Side-chain changes in a minibinder for an Atopostipes ribonuclease inhibitor

Target, a ribonuclease inhibitor from Atopostipes (possibly one domain of it): MKIMVIDGDFMVTKDLMYAHLNRVFSFPKYFGSNLDALWDVLNESSEPTVVEFTHVNAVIEHLGKYGEKLVSIFHQLDEENEFYTVNFYPGEIKANK

Starting binder, 77 residues: SLEDIVKELKRLRLSVAIPYAMVKPKLMRSKEKGAKELMRKLHKIYKETIASIQSAIEAVERQIVKEEEEGGGGENN

A model of the two together, with the target as the first chain:
Amino acid sequence: MKIMVIDGDFMVTKDLMYAHLNRVFSFPKYFGSNLDALWDVLNESSEPTVVEFTHVNAVIEHLGKYGEKLVSIFHQLDEENEFYTVNFYPGEIKANK
Amino acid sequence: SLEDIVKELKRLRLSVAIPYAMVKPKLMRSKEKGAKELMRKLHKIYKETIASIQSAIEAVERQIVKEEEEGGGGENN
């Protein structure tokens, strides 16, 4: 059983997003840093994994439609891959004006 | 403290997720009659349970924010 925490606050650019994901998931050296490659490497595991996707709103704010595509990949993973359970948390409520 | 309550609720949320993740492969791969229906029911219950715990977390977080605003915001106007 693996427990992975990914954090949209760290996903400020595409490069930083992939660096964060690689740090958490320890992708193989051949990982090509694109969404198709991401889908493929995530689906290579057969160890039950819980993914806590925190600050999901932040990845959308940072990356727009590309961030939405990332979130969609994790939704698809949760729905289609029996080894993944993904929970999505928008972010903490903060004291703003 | 309210922050400690948030921490414990997040721990509870994870403790629900782990058993579900362990059962999920067994049910999704099963060819037994009724397994697909059970998986659908369990998934629905799981998502509702996580949502309920998350709602509690957010309620406590709103109270934390409210106390910070009462301590900081009222003196500027």

The site comprised the target's strand residues Ile3, Val50, Glu52 and Tyr84 to Tyr89, an acidic patch from Asp78 to Glu82, and loops including Met1, Pro48 and Glu92 to Asn96. The binder met it with two helices and the loop between them. All structures and all effects on binding were computed, not measured.

Round 1. In the binder's second helix, histidine 43 was changed to phenylalanine and glutamate 61 to glutamine. His43 had grazed the target's Asp78, and Glu61 its Glu92 and Ile93. The variant ranked better and was carried forward. Phe43 packed against Asp78, Gln61 brushed Ile93, and the binder's Glu69 reached the target's Ala95. Closer packing or the removal of a negative charge near Glu92 may have helped, but neither change was tested alone.

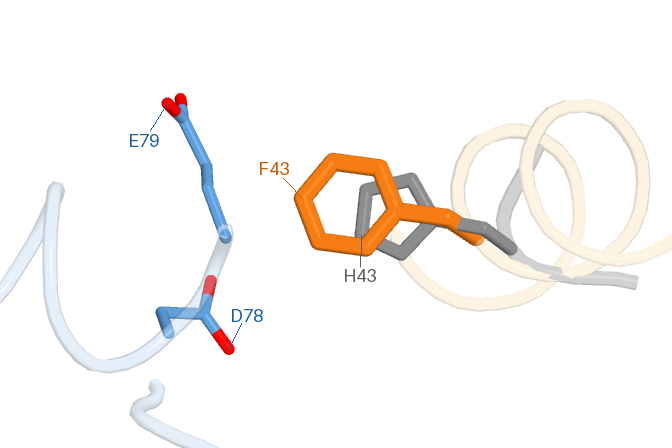
Histidine 43 to phenylalanine beside the target's Asp78 and Glu79, with the old side chain gray, the new one orange and target residues blue. Dashes in these pictures mark polar contacts in a single prediction; the discussion ignores those that don't recur across predictions.

Round 2. Lysine 24, in the first helix, was changed to leucine. The lysine had formed a salt bridge with the target's Asp78, hydrogen-bonded to the backbone of Asp78 and Tyr84, and lain against Glu82. Predicted affinity decreased sharply, and no reliable complex emerged. Leucine has neither a charge nor a side-chain hydrogen-bond donor, so the loss of this polar network was the likely cause.

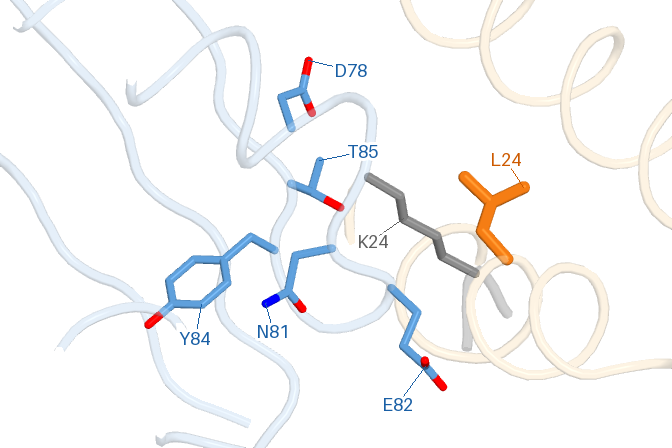
Lysine 24 to leucine, overlaid on the earlier pose near the target's Asp78, Glu82 and Tyr84.

Round 3. Arginine 29, in the loop, was changed to glutamate, and tyrosine 46, in the second helix, to threonine. Arg29 had paired with the target's Glu82 and touched Phe83, while Tyr46 had rested on Thr85 and hydrogen-bonded to Asn87. The variant came out far behind in the prediction, with its placement uncertain. Glu29 may have been repelled by Glu82, or Thr46 may have been too short to reach Asn87.

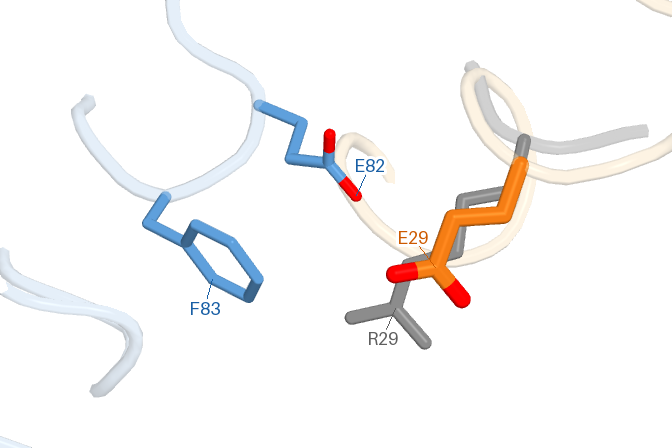
Arginine 29 to glutamate, overlaid on the earlier pose near the target's Glu82 and Phe83.

Round 4. Lysine 24 was changed to serine, and glutamate 69, in the second helix, to serine. Lys24 had bonded to the target's Asp78 and Tyr84, and Glu69 had leaned on Ala95. This was expected to be a much weaker binder, and it could not be positioned with confidence. Short, neutral serine probably could not stand in for lysine, although the change at 69 may have contributed.

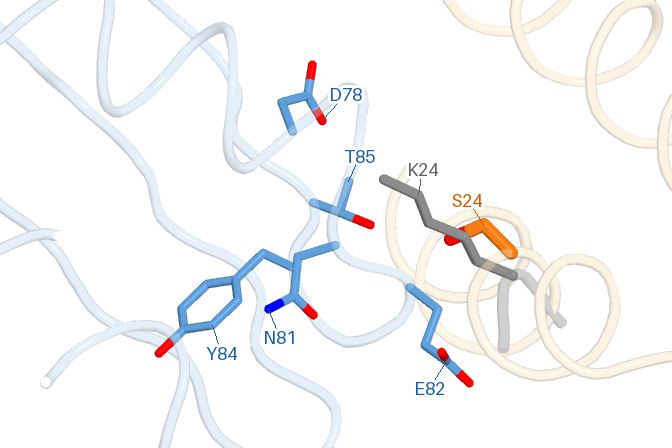
Lysine 24 to serine, overlaid on the earlier pose near the target's Asp78, Glu82 and Tyr84.

Round 5. In the first helix, alanine 17 was changed to tryptophan and proline 25 to tyrosine. Ala17 had sat against the target's Val50, and Pro25 against Glu82 and Phe83. The pair was expected to hurt greatly and gave no dependable structure of the complex. Either large ring could have crowded a spot where a small residue already touched the target.

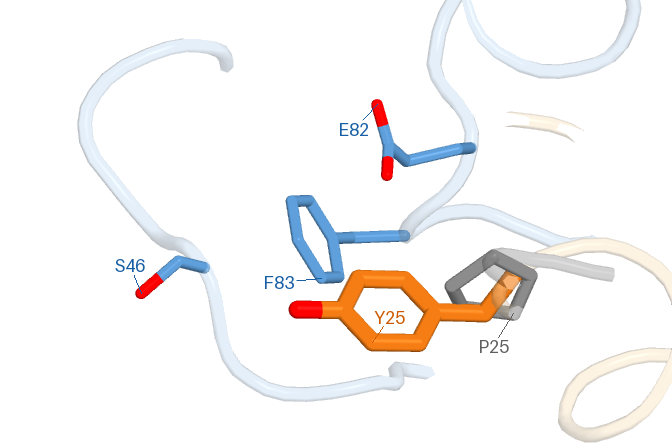
Proline 25 to tyrosine, overlaid on the earlier pose near the target's Ser46, Glu82 and Phe83.

Round 6. Lysine 24 was changed to tyrosine and proline 25 to glutamate. Both had touched the target's Glu82, with Lys24 also bonding to Asp78 and Tyr84, and Pro25 meeting Phe83. The variant ranked far worse, and its binding mode was unresolved. Removing a positive charge and adding a negative one probably suited the acidic patch poorly.

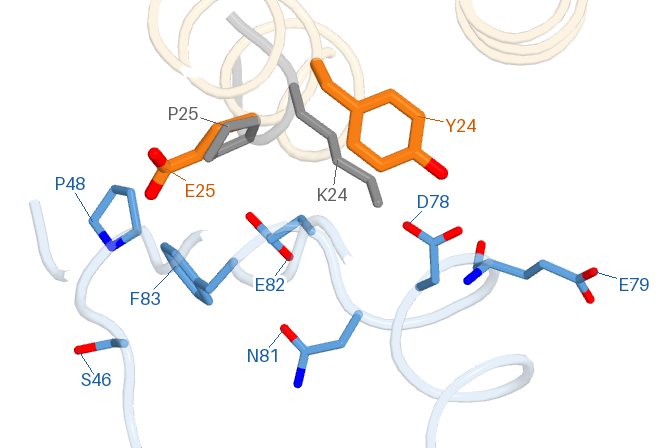
Lysine 24 to tyrosine and proline 25 to glutamate, overlaid on the earlier pose near the target's Asp78, Glu82 and Phe83.

Round 7. Leucine 14 was changed to tryptophan, methionine 22 to phenylalanine and lysine 24 to asparagine, all in the first helix. Leu14 had touched the target's Ile3, Met22 its Met1 and Pro48, and Lys24 its acidic patch. Predicted affinity decreased steeply, leaving no credible pose. Asparagine can donate hydrogen bonds but lacks lysine's reach and charge, which may have been enough to explain this; the added rings could also have clashed.

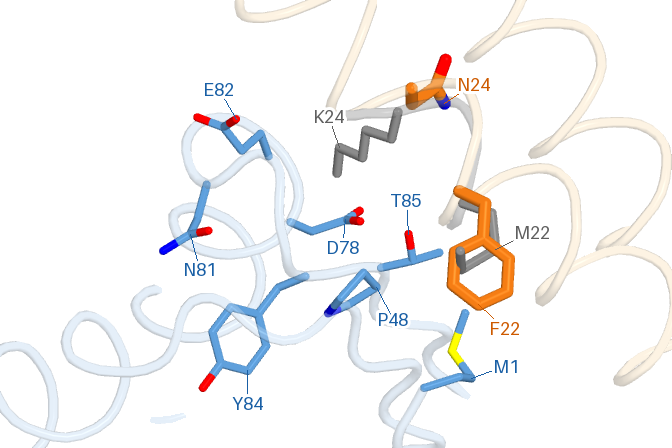
Lysine 24 to asparagine and methionine 22 to phenylalanine, overlaid on the earlier pose near the target's Met1, Pro48, Asp78 and Tyr84.

Round 8. Tyrosine 46, which had packed against the target's Thr85 and hydrogen-bonded to Asn87, was changed to histidine. The variant came out ahead in the prediction and became the best design so far. His46 kept the bond to Asn87 but left Thr85. The binder's Lys10 regained a salt bridge with the target's Glu92, Gln61 hydrogen-bonded to that same glutamate, and Ile50 settled against Asn87. Meanwhile, the binder's Arg13 lost its salt bridge with Glu52, Met22 left Pro48, and Gln54 left Tyr89. The smaller ring may have let the helices sit more favorably while preserving the hydrogen bond.

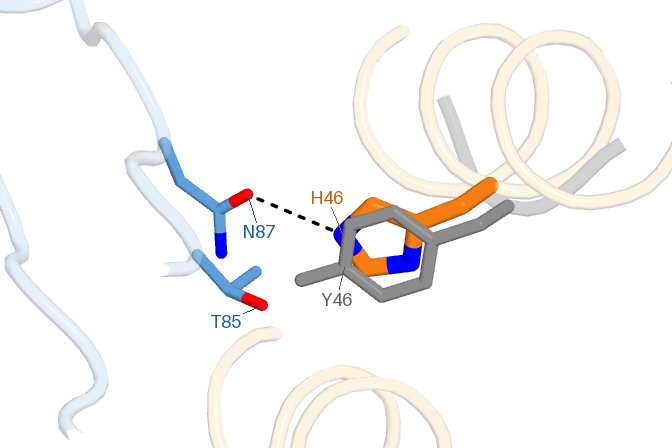
Tyrosine 46 to histidine beside the target's Thr85 and Asn87.

Round 9. Leucine 27, a first-helix residue with no consistent target contact, was changed to isoleucine. The variant ranked about the same and was not kept. Ile27 also stayed clear of the target, so this conservative change probably left the interface undisturbed.

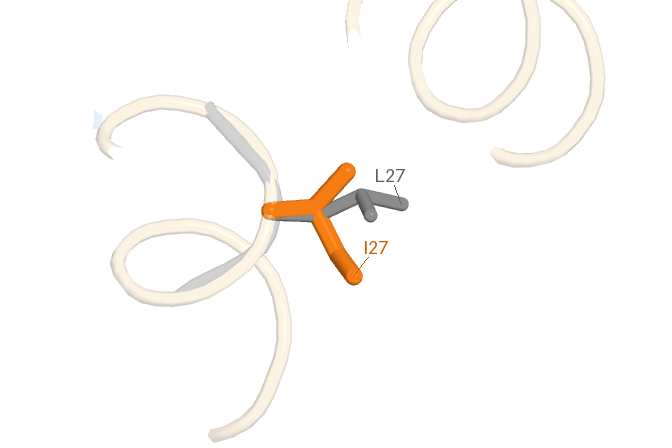
Leucine 27 to isoleucine, with no target residue close enough to draw.

Round 10. Arginine 29 was changed to lysine, and glycine 72, late in the second helix, to glutamate. Arg29 had packed and formed a salt bridge with the target's Glu82, whereas Gly72 had made no lasting contact. Predicted affinity was essentially unchanged, and neither change was retained. Lys29 only skimmed Glu82 and Glu72 stayed off the target, suggesting that the salt bridge contributed little.

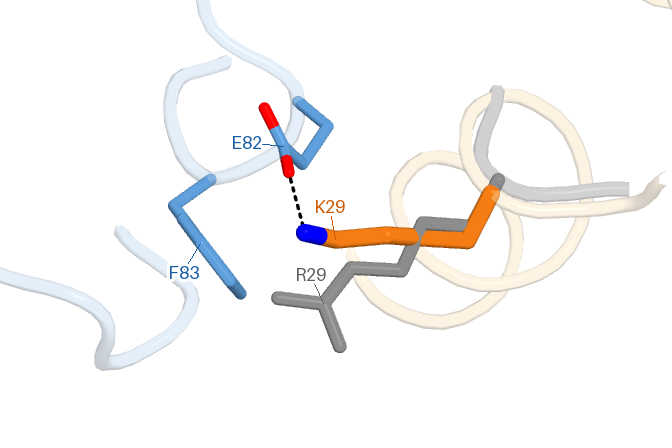
Arginine 29 to lysine beside the target's Glu82 and Phe83.

Round 11. Arginine 13 was changed to leucine, methionine 28 to arginine and histidine 46 to asparagine. Arg13 had packed against and hydrogen-bonded to the target's Tyr89, Met28 had touched Glu82, and His46 had bonded to Asn87. The variant was expected to be a far weaker binder, and no trustworthy complex was obtained. Leucine could not make the hydrogen bond to Tyr89, and asparagine may have fallen short of Asn87. Any attraction between Arg28 and the acidic patch apparently did not compensate.

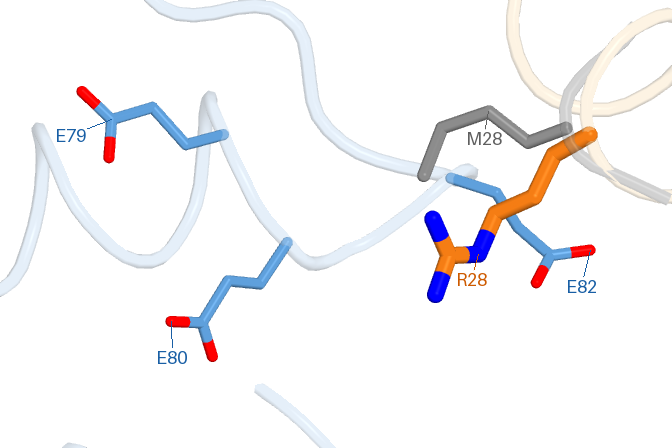
Methionine 28 to arginine, overlaid on the earlier pose near the target's Glu79, Glu80 and Glu82.

Round 12. Arginine 13 was changed to lysine, alanine 21 to glycine and glutamine 61 to methionine. Arg13 had engaged the target's Tyr89 and Ala21 its Met1, while Gln61 had hydrogen-bonded to Glu92 and the backbone of Ile93. The variant fell far behind in the prediction and could not be placed reliably. Lysine lacks arginine's flat bonding group, glycine tends to loosen helices, and methionine cannot replace an amide's hydrogen bonds; any of these could have been responsible.

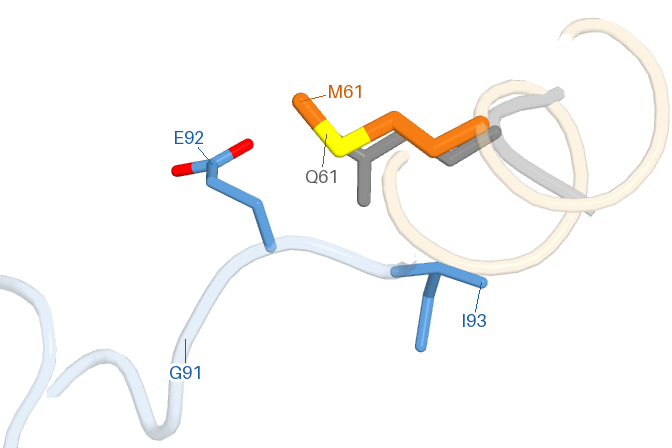
Glutamine 61 to methionine, overlaid on the earlier pose near the target's Gly91, Glu92 and Ile93.

Round 13. Arginine 29, the salt-bridge partner of the target's Glu82, was changed to lysine on its own. The variant came out level in the prediction and was set aside. This time Lys29 kept both the packing and the salt bridge, so the two basic residues seemed interchangeable here.

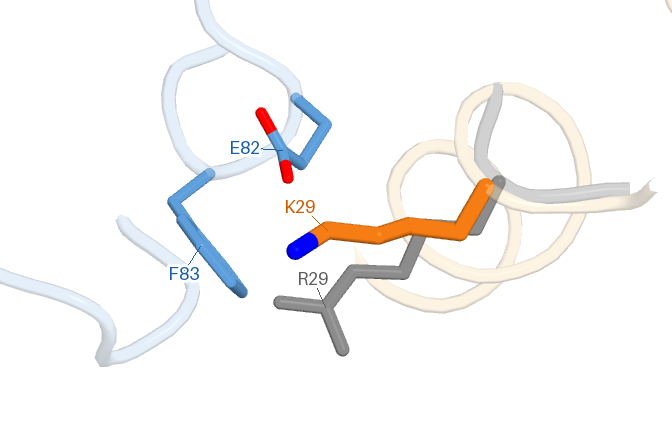
Arginine 29 to lysine beside the target's Glu82 and Phe83.

Round 14. Glycine 72, which had no regular contact with the target, was changed to glutamate on its own. This was expected to make little difference, and the best design so far stood. Glu72 found no steady partner either, which probably explained why its charge was tolerated.

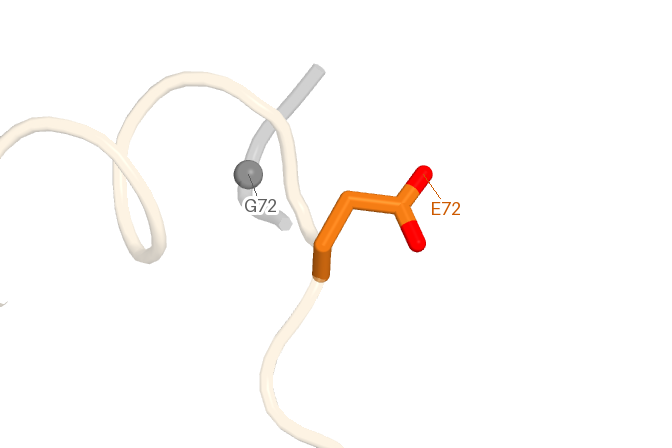
Glycine 72 to glutamate, with the old binder overlaid on the new pose and no target residue near enough to draw.

Round 15. Arginine 29 was changed to proline and, in the second helix, isoleucine 45 and glycine 73 were each changed to glutamate. Only Arg29 had steadily touched the target, through packing and a salt bridge at Glu82. Predicted affinity increased, and all three changes were carried forward. Pro29 packed against Glu82 without a salt bridge, and neither new glutamate engaged the target. The binder's Arg13 recovered its salt bridge with the target's Glu52, Pro25 reached Pro48, and Met28 reached Glu80. Phe43 lost contact with the target's Glu79, and Gln61 lost its bond to the Ile93 backbone. Proline may have stiffened the loop, but the gain could not be assigned to one change.

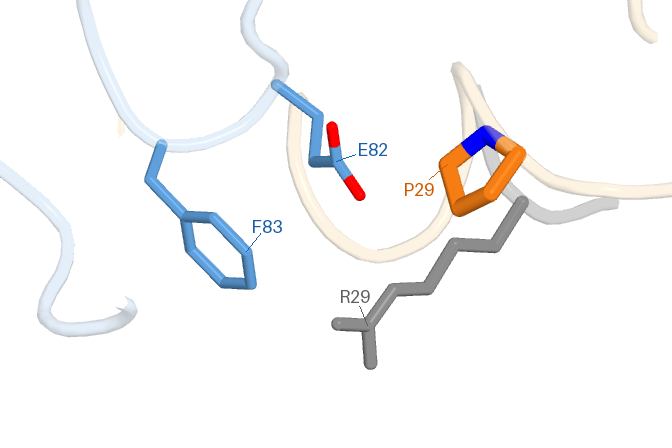
Arginine 29 to proline beside the target's Glu82 and Phe83.

Round 16. Lysine 10 was changed to serine, lysine 24 to glutamine and phenylalanine 43 to leucine. The lysines had formed salt bridges with the target's Glu92 and Asp78, respectively, and Phe43 had lightly touched Asp78 and Glu79. The variant ranked much worse and lacked a convincing bound arrangement. The loss of both positive charges was a plausible cause, in line with every earlier replacement of Lys24.

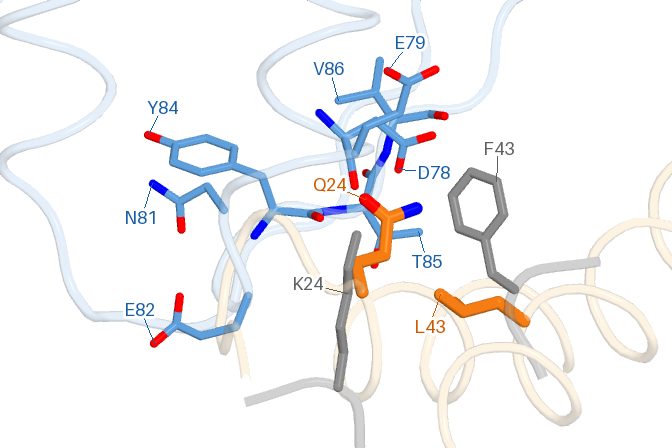
Lysine 24 to glutamine and phenylalanine 43 to leucine, overlaid on the earlier pose near the target's Asp78, Glu79 and Tyr84.

The best design overall came from round 15 and carried Pro29, Phe43, Glu45, His46, Gln61 and Glu73. It ranked far better than the starting binder, and its interface was predicted with confidence.

Final binder: SLEDIVKELKRLRLSVAIPYAMVKPKLMPSKEKGAKELMRKLFKEHKETIASIQSAIEAVQRQIVKEEEEGGEGENN

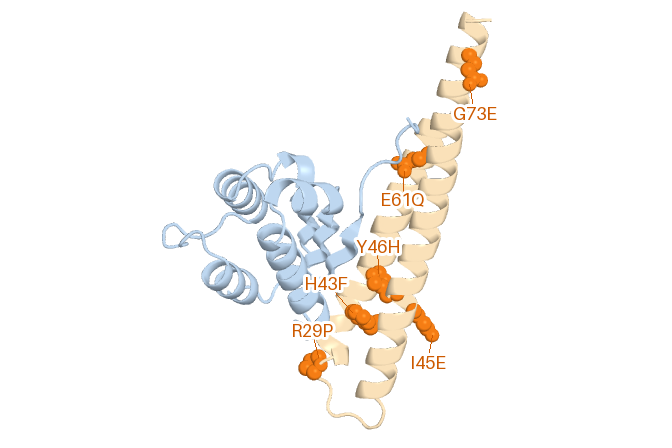
The final complex, with the target pale blue, the binder pale orange and side chains that differ from the start as orange spheres.

Against this target, the predictions most clearly favored lysine at binder position 24, where a long, positive side chain could pair with the target's Asp78 and bond to the backbone of Asp78 and Tyr84. Every variant lacking it ranked far worse, though only leucine was tested alone. Histidine was preferred to tyrosine at 46, as a compact hydrogen-bond partner for the target's Asn87. The best design also used Arg13 against the target's Glu52 and Tyr89, Lys10 and Gln61 against Glu92, and Lys47 against Asp78, Val86 and Asn87, although none of these was tested singly. Its Leu14, Ala17, Ala21, Met22 and Pro25 supplied nonpolar packing against the target's Ile3, Val50, Met1 and Phe83. Binder position 29 did not need a positive charge, and 27 and 72 tolerated the changes tried. On the evidence of combined changes only, the predictions argued against large rings at 14, 17, 22 and 25, glycine at 21, short polar residues at 46, and glutamate at 25 or 29 facing the target's acidic patch.